The target was an RNA pseudouridine synthase domain protein from Leptospira, and the sequence used may represent a single domain of it.

Target sequence: MNLELKADVSEEFSGNRLDRFLKYSLGDEISRATIQKWIEAGYVQGQDGKILDKSSWKVKTGEKYLLSIPPKPPLNLEPIPMELPVILERENFLIIHKPSGIASHSGPGDRSPSLVNGLIYHFKELSKMGGEARPGIVHRLDKPTEGLILIAKNDRAHGKLSELFRKREIEKNIMPGYKDIHRKNRGPSIYR

The site combined hydrophobic strand residues (I87, L88, F93, I95, L148, L150) with a helical stretch presenting R156, K160, L161, L164, F165 and R168. Loops carrying R90, N92 and E146 bordered it.

Starting minibinder: EELRERRRELRRIIEEALREMEGLPFEGQVEAAIKLVMIFQRRRRELREEERRRRRRRRRRRR

Backbone model:
Amino acid sequence: MNLELKADVSEEFSGNRLDRFLKYSLGDEISRATIQKWIEAGYVQGQDGKILDKSSWKVKTGEKYLLSIPPKPPLNLEPIPMELPVILERENFLIIHKPSGIASHSGPGDRSPSLVNGLIYHFKELSKMGGEARPGIVHRLDKPTEGLILIAKNDRAHGKLSELFRKREIEKNIMPGYKDIHRKNRGPSIYR
Amino acid sequence: EELRERRRELRRIIEEALREMEGLPFEGQVEAAIKLVMIFQRRRRELREEERRRRRRRRRRRR
């Protein structure tokens, strides 16, 4: 389903950035970062059909914009046989060895099979707290990274594991002095 | 051979953590499991750095 928006610029928005005006027009469900990505991808046109690909474009009273967003692909959660060595299985969670070259879960721009597809093939019990696209997922490894990954079999384990992973990422698995160095690098955008 | 040694070390890390989990209640097992995952990833990164240093030393010795 395409999202199409025709937006008329009222006088109070004249001179504002295109991304801020579109944020107002779309409401709270769509983040400004997402709107910026849509603009940069060329999904916004002016009245003359010109692509407006700069988030900083200044809108003017009386201008109309067409925002045409392609439909999101449907979630693909097909079971896919994968070799996933099980290091440990317990009642509430399991640990597997994630191979290099597979994402932990699908993202909006990547519809390649992920670890989730293999988990659904191999295991009946996977937590649901992470959402429909992320059964059992409590943390992730980058696609090229191999290593051990914890999988929650139920929501009790999901909640506890997620909490503890968040705490340990904050503390960093490194000496306290390293934590102080990272504090300087985080900047205001991370909101400490 | 060196690859086999690295796999043995990583396996020992796993086996030690499994012994620590034995007999623990749910919360202790969860904490030990997270510790294992983080230690394993750290040690794997360290082993890759050691491999890079070994490659540089081989280049110097060939001179």

The binder had 63 residues, so every higher residue number here belongs to the target. Its first helix rested on I87 and L88, while its second supplied most of the contacts. All structures and outcomes came from comparing computed predictions, and none was measured. Each design added mutations to the parent sequence, meaning the best design up to that point.

All told, the L18R/E27H/M38L variant was predicted to bind no differently from the parent sequence. R18 traded packing on the target's L88 for a hydrogen bond to the I87 backbone and a backbone hydrogen bond with R90, but brought its positive charge close to that arginine. H27 lost the salt bridge to R156 and lay against K160, while L38 kept R168 but no longer reached F165. Gains and losses may have cancelled, and the parent sequence stayed.

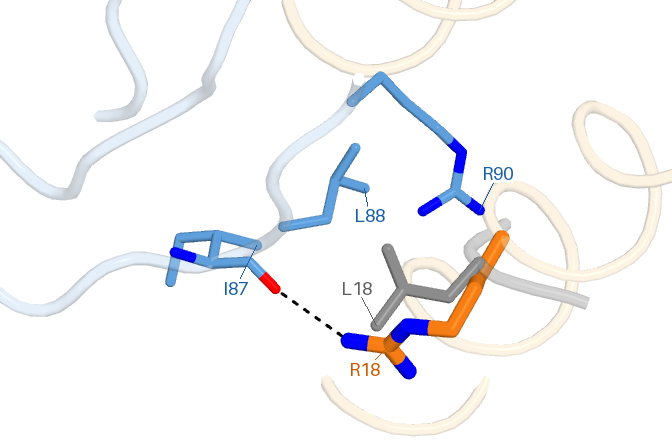
L18R beside the target's I87, L88 and R90, with the old side chain gray, the new one orange and target residues blue. Throughout, dashed lines are the polar contacts of just the one model drawn; the text counts only contacts that most of the models share.

F26L/I34F/R42H modified the second helix, and predicted affinity held steady. L26 reached the same target residues as the phenylalanine, so a ring seemed dispensable there. The bulkier F34 kept L164, F165 and R168 but lost L150 and L161 as the binder shifted. Position 42 had no steady contact before or after. These mutations were not kept.

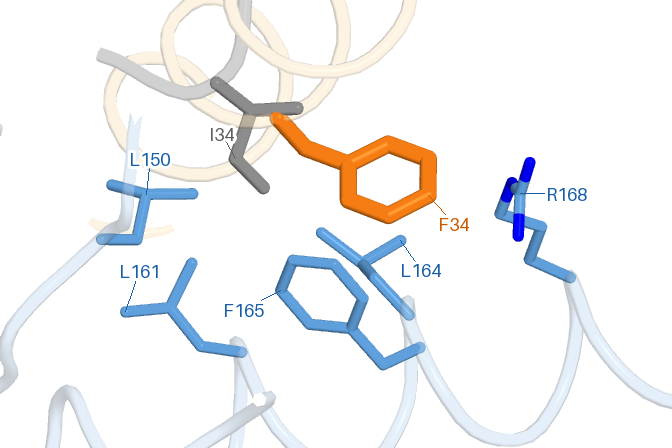
I34F with the target's L150, L161, L164, F165 and R168.

For V30I/I34T/F40Y, predicted affinity improved. I30, one carbon larger than valine, kept F93, K160 and L161 and also reached L164, plausibly filling this hydrophobic patch better. The smaller T34 retained only L164 and F165, and Y40 lay on L148 as the phenylalanine had. Elsewhere, the binder's Q29 gained a hydrogen bond to R90, and its Q41 gained one to the L148 backbone. No single mutation could be credited, and all three entered the parent sequence.

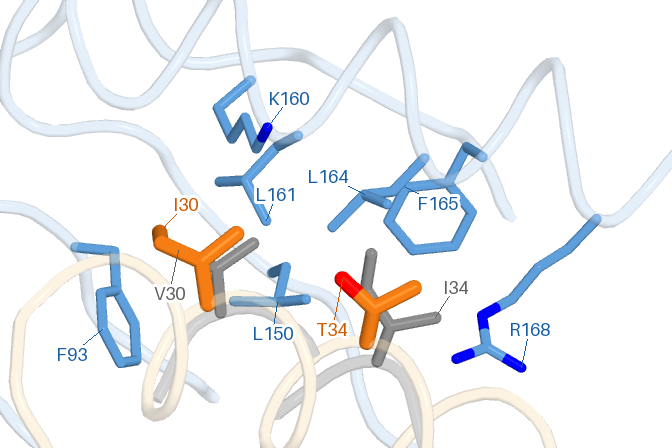
I34T and V30I among the target's F93, L150, K160, L161, L164, F165 and R168.

With R42E/R44E/R56K, the binder was expected to bind less avidly. R44 had formed a salt bridge with the target's E146 and a hydrogen bond to its backbone. E44 made no steady contact, perhaps because like charges repel, and the hydrogen bond from Q41 also disappeared. Positions 42 and 56 had no steady partners in either form. The design was dropped.

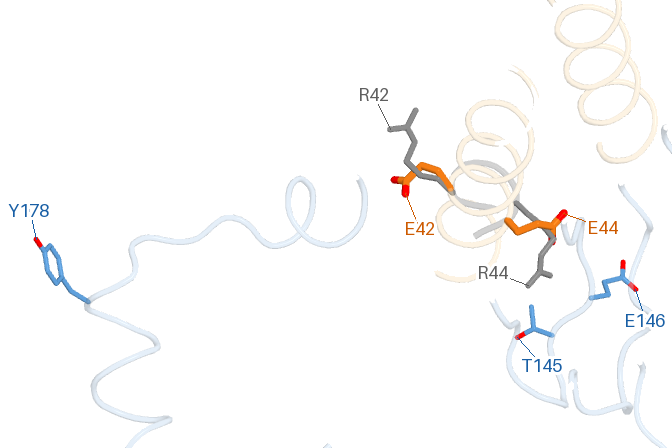
R44E and R42E near the target's T145, E146 and Y178.

The I30N/Q41N/E49A variant bound about as well as the parent sequence in the model. The small, polar N30 kept only L161 of the isoleucine's partners. N41 preserved the hydrogen bond to the L148 backbone and packed against G147 instead of L141, while position 49 stayed out of contact. The contacts did not explain why so much lost packing cost so little. The parent sequence was retained.

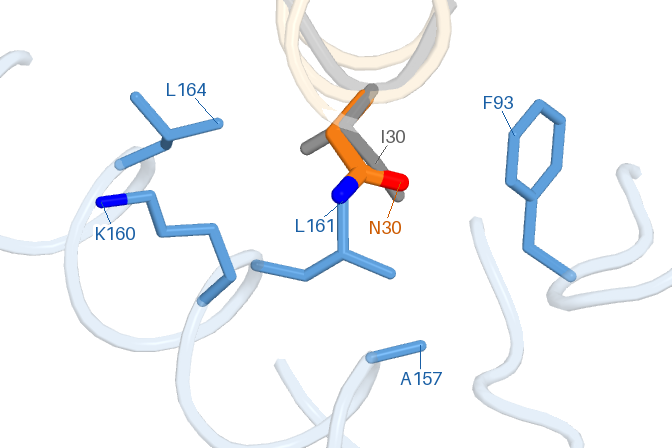
I30N with the target's F93, A157, K160, L161 and L164.

Q29K/T34V/M38F likewise left computed affinity where it was. K29 still lay on F93 but lost the hydrogen bond to R90. V34, with a methyl in place of threonine's hydroxyl, added L150 and R168 in a shifted pose, and F38 covered F165 and R168 as methionine had. Extra packing may have offset the lost bond. Nothing was carried forward.

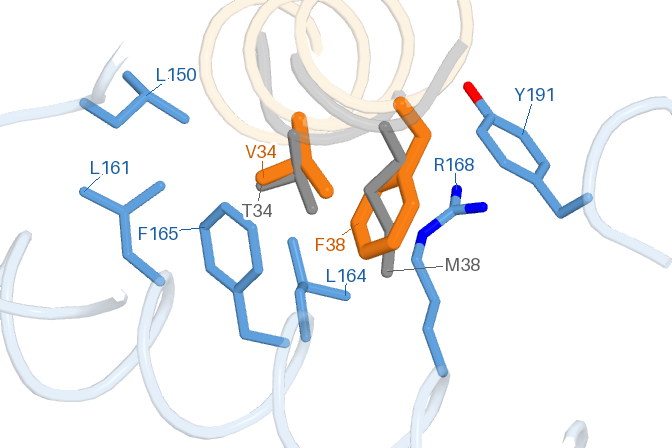
T34V and M38F with the target's L150, L161, L164, F165, R168 and Y191.

Predicted affinity for F26M/R44H/R56S was compromised. M26 held N92 and R156 but let go of A157. H44 still hydrogen-bonded to E146, though without the salt bridge, and Q41 lost its bond to the L148 backbone. Position 56 remained out of contact. Either affected region could have been responsible, and the design was set aside.

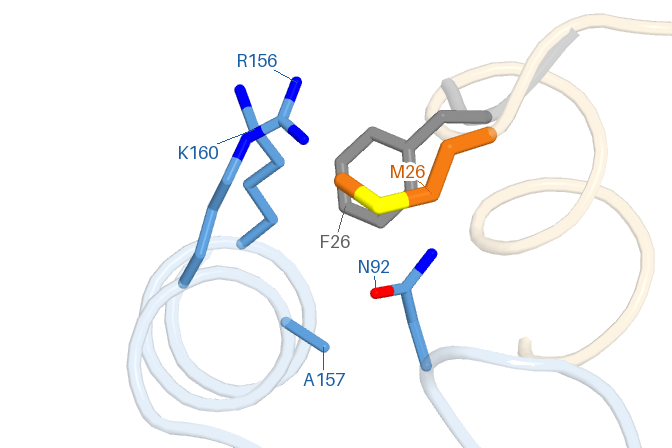
F26M beside the target's N92, R156, A157 and K160.

With I30M/E31V/Q41S, the model suggested that the binder might well bind just as before. The flexible, hydrophobic M30 kept F93, K160 and L161 and exchanged L164 for A157 as the pose moved. V31 touched L164 as the glutamate had. S41, apparently too short, lost both L141 and the hydrogen bond to L148, so that bond seemed not to be essential. The parent sequence stood.

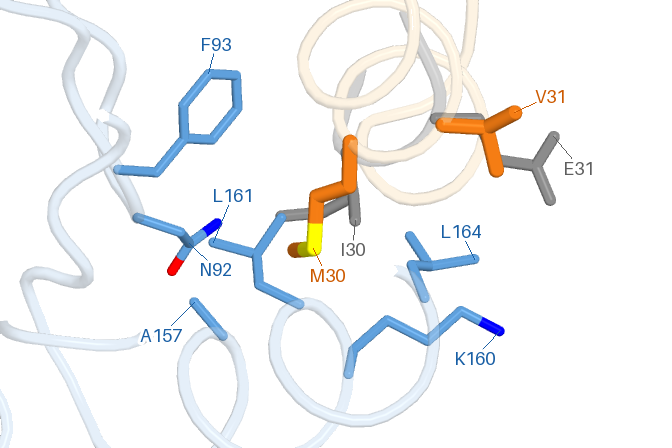
I30M and E31V with the target's N92, F93, A157, K160, L161 and L164.

All told, the I30K/Y40R/R42I variant was predicted to bind far more weakly. The model could not place it on the target with confidence, so its contacts were unknown. In the parent sequence, I30 sat among F93, K160, L161 and L164, and Y40 rested on L148. Putting positive charges on both largely hydrophobic patches was a likely cause, since burying a charge means stripping away its water. The design was discarded.

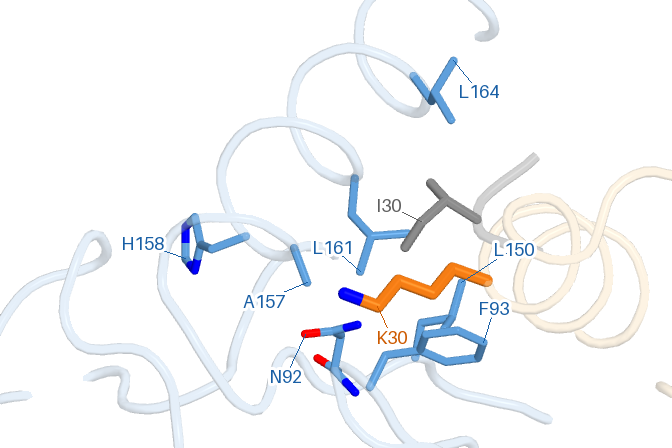
I30K, laid onto the parent sequence's pose, with the target's N92, F93, L150, A157, H158, L161 and L164.

After F26V/E31R/V37A, modelled affinity was essentially unchanged. V26 gave up R156 and A157 and only grazed N92, R31 just brushed L164, and A37 made slight contact with L148, L150 and F165. The binder resettled, with its A33 reaching I95 and its Y40 touching G147 and hydrogen-bonding to H97. These gains may have compensated for the thinner packing, but the parent sequence was not replaced.

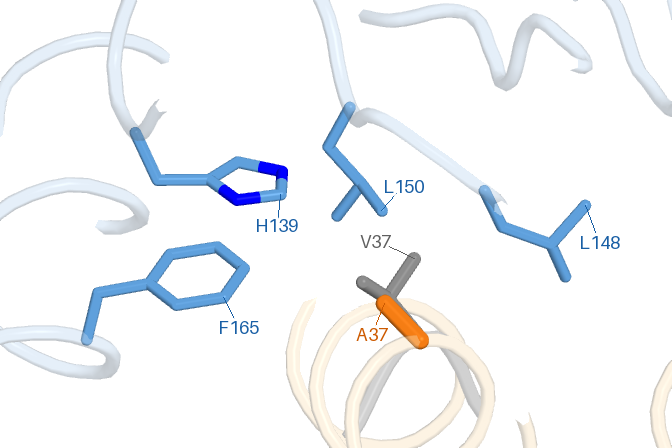
V37A with the target's H139, L148, L150 and F165.

For I30E/E31K/Y40L, predicted affinity fell sharply, and no reliable binding arrangement emerged. Position 31 had previously touched L164. A charge of either sign at position 30 had now accompanied a large loss, whereas neutral asparagine had been tolerated, which suggested a penalty for burying charge. Both charged designs also removed Y40 from L148, however, so the causes could not be separated. This design was dropped too.

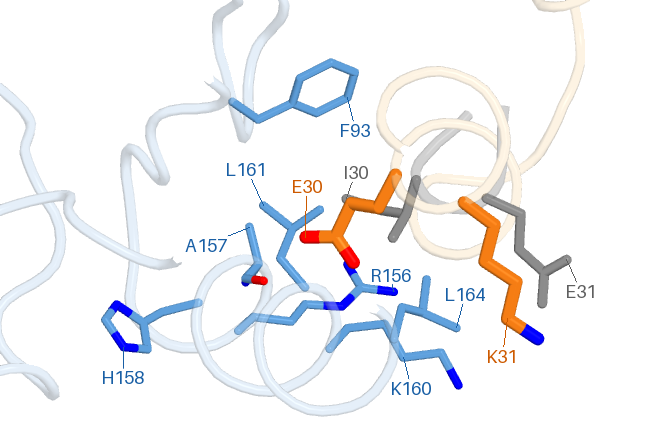
I30E and E31K, laid onto the parent sequence's pose, with the target's F93, R156, A157, H158, K160, L161 and L164.

With E27Y/L36Y/R44P, the binder was expected to hold the target less tightly. Y27 packed against K160, which the glutamate had only skimmed, but Y36 lost the leucine's contact with L148 and P44 lost E146 altogether. Proline lacks a backbone NH and may also have disturbed the helix. The pose moved, and although the binder's R6 found E146, its A33 left L150. The mutations were not adopted.

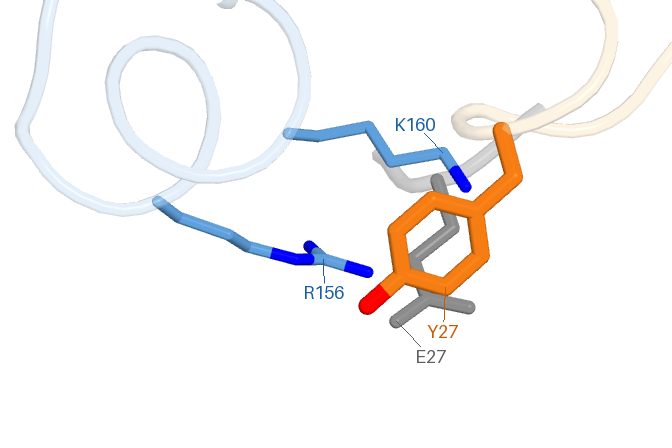
E27Y beside the target's R156 and K160.

The M38F/Q41N/R44V variant was predicted to bind more strongly. F38 laid its ring against F165 and R168, and N41 moved from L141 to G147 while keeping the hydrogen bond to the L148 backbone. V44 scarcely touched E146, so the salt bridge there was evidently dispensable. The binder shifted, bringing Y40 onto H97. M38F and Q41N had each appeared in a design with no net gain, so the benefit may have come from V44 or from the combination. This became the parent sequence.

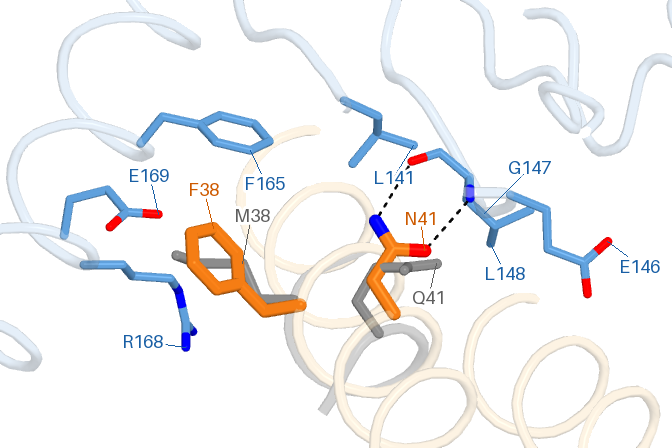
Q41N and M38F with the target's L141, E146, G147, L148, F165, R168 and E169.

When I30L/K35R/F38P was introduced, computed affinity fell. L30 no longer reached L164, and R35 only grazed R168, as the lysine had. P38 lost F165 and nearly lost R168, while the binder's V37 left F165 and its Y40 left H97. A proline in the middle of the main binding helix was a plausible culprit, though not an isolated one. The parent sequence stayed.

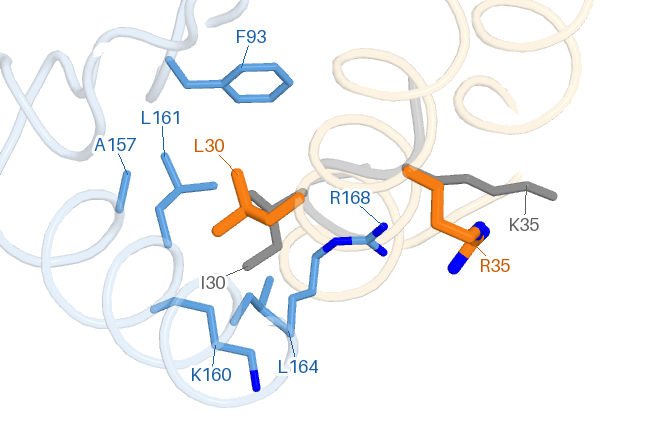
I30L and K35R with the target's F93, A157, K160, L161, L164 and R168.

Predicted affinity for F26S/V37Y/F38Q was also reduced. S26 gave up R156, A157 and K160, keeping only a trace of contact with N92. The large Y37 reached H139 but left L148, and Q38 hydrogen-bonded to R168 but lost F165. New polar contacts, including one from the binder's T34 to R168, apparently did not repay the lost packing. The design was not kept.

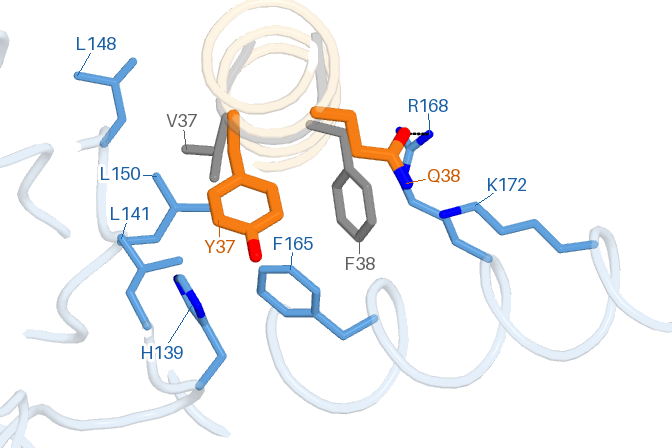
V37Y and F38Q with the target's H139, L141, L148, L150, F165, R168 and K172.

With L18F/F26Q/A33V, the model indicated far less avid binding. F18 spread from L88 onto I87, I95 and L148, and V33 exchanged L150 for I95. Q26 lost the helical residues R156, A157 and K160 and only brushed E91 and N92. As the pose changed, the binder's I14, M21 and Q29 lost I87, L88 and F93, respectively. Added bulk may have levered the binder out of place just as position 26 lost its grip. The design was discarded.

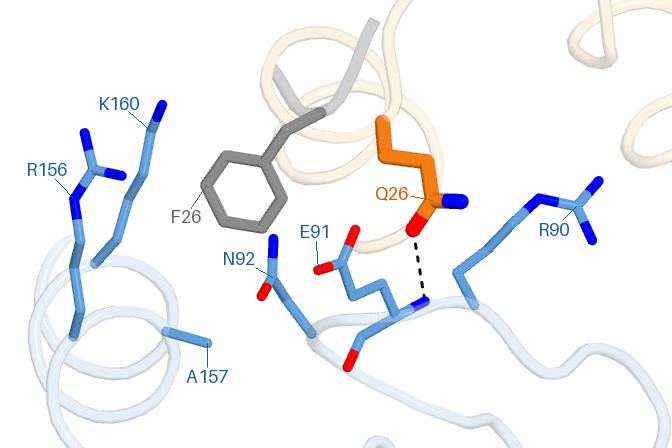
F26Q with the target's R90, E91, N92, R156, A157 and K160.

All told, the I14M/F26I/E27D variant was predicted to bind more weakly. M14 still touched I87, and D27 preserved the glutamate's salt bridge to K160. The main change was at I26, which kept N92 and gained F93 but left R156, A157 and K160. I30 also lost L164, and Y40 lost H97. Because valine at position 26 had been tolerated in another setting, the isoleucine could not be blamed with certainty. The parent sequence was unchanged.

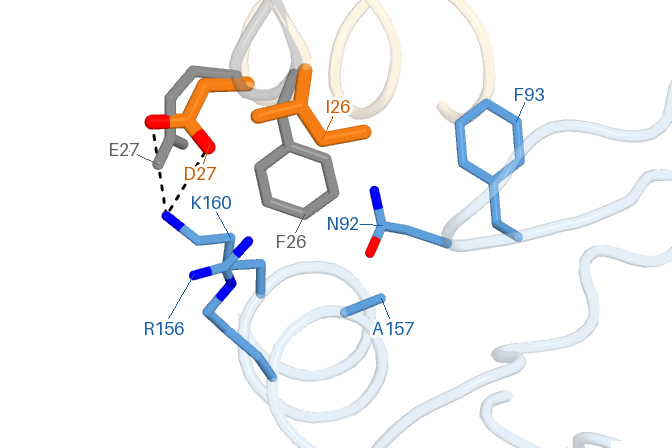
F26I and E27D with the target's N92, F93, R156, A157 and K160.

The best design overall carried V30I/I34T/M38F/F40Y/Q41N/R44V. It was predicted to bind far better than the starting design, with a confidently modelled interface.

Final sequence: EELRERRRELRRIIEEALREMEGLPFEGQIEAATKLVFIYNRRVRELREEERRRRRRRRRRRR

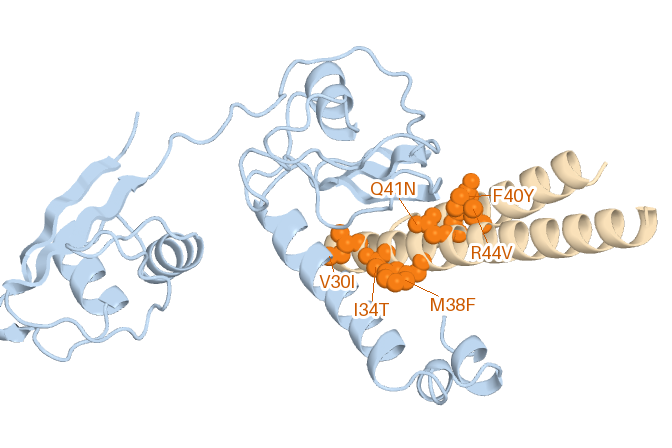
The final complex, with the target pale blue, the binder pale orange and side chains that differ from the start as orange spheres.

The predictions favored a continuous, largely hydrophobic face on the binder's second helix, supported by I14, L18 and M21 against the target's I87 and L88. Position 26 did best with phenylalanine, or with leucine in an early design, spanning N92 to K160. Position 30 suited an uncharged side chain, with isoleucine reaching from F93 to L164. Compact A33 and V37, together with L36, covered L150 and L148, while position 34 accepted threonine or hydrophobic residues. The best design also placed aromatic rings at 38, against F165 and R168, and at 40, against H97 and L148. Its polar contacts ran from E27 to K160, Q29 to R90 and N41 to the L148 backbone, and valine served at 44.

The predictions disfavored designs with a charge at 30 alongside loss of the ring at 40, polar residues at 26, extra bulk at 33, 36 or 37, glutamate facing the target's E146, or proline in the binding helix. Because every design changed several residues at once, these preferences remained inferences from combinations.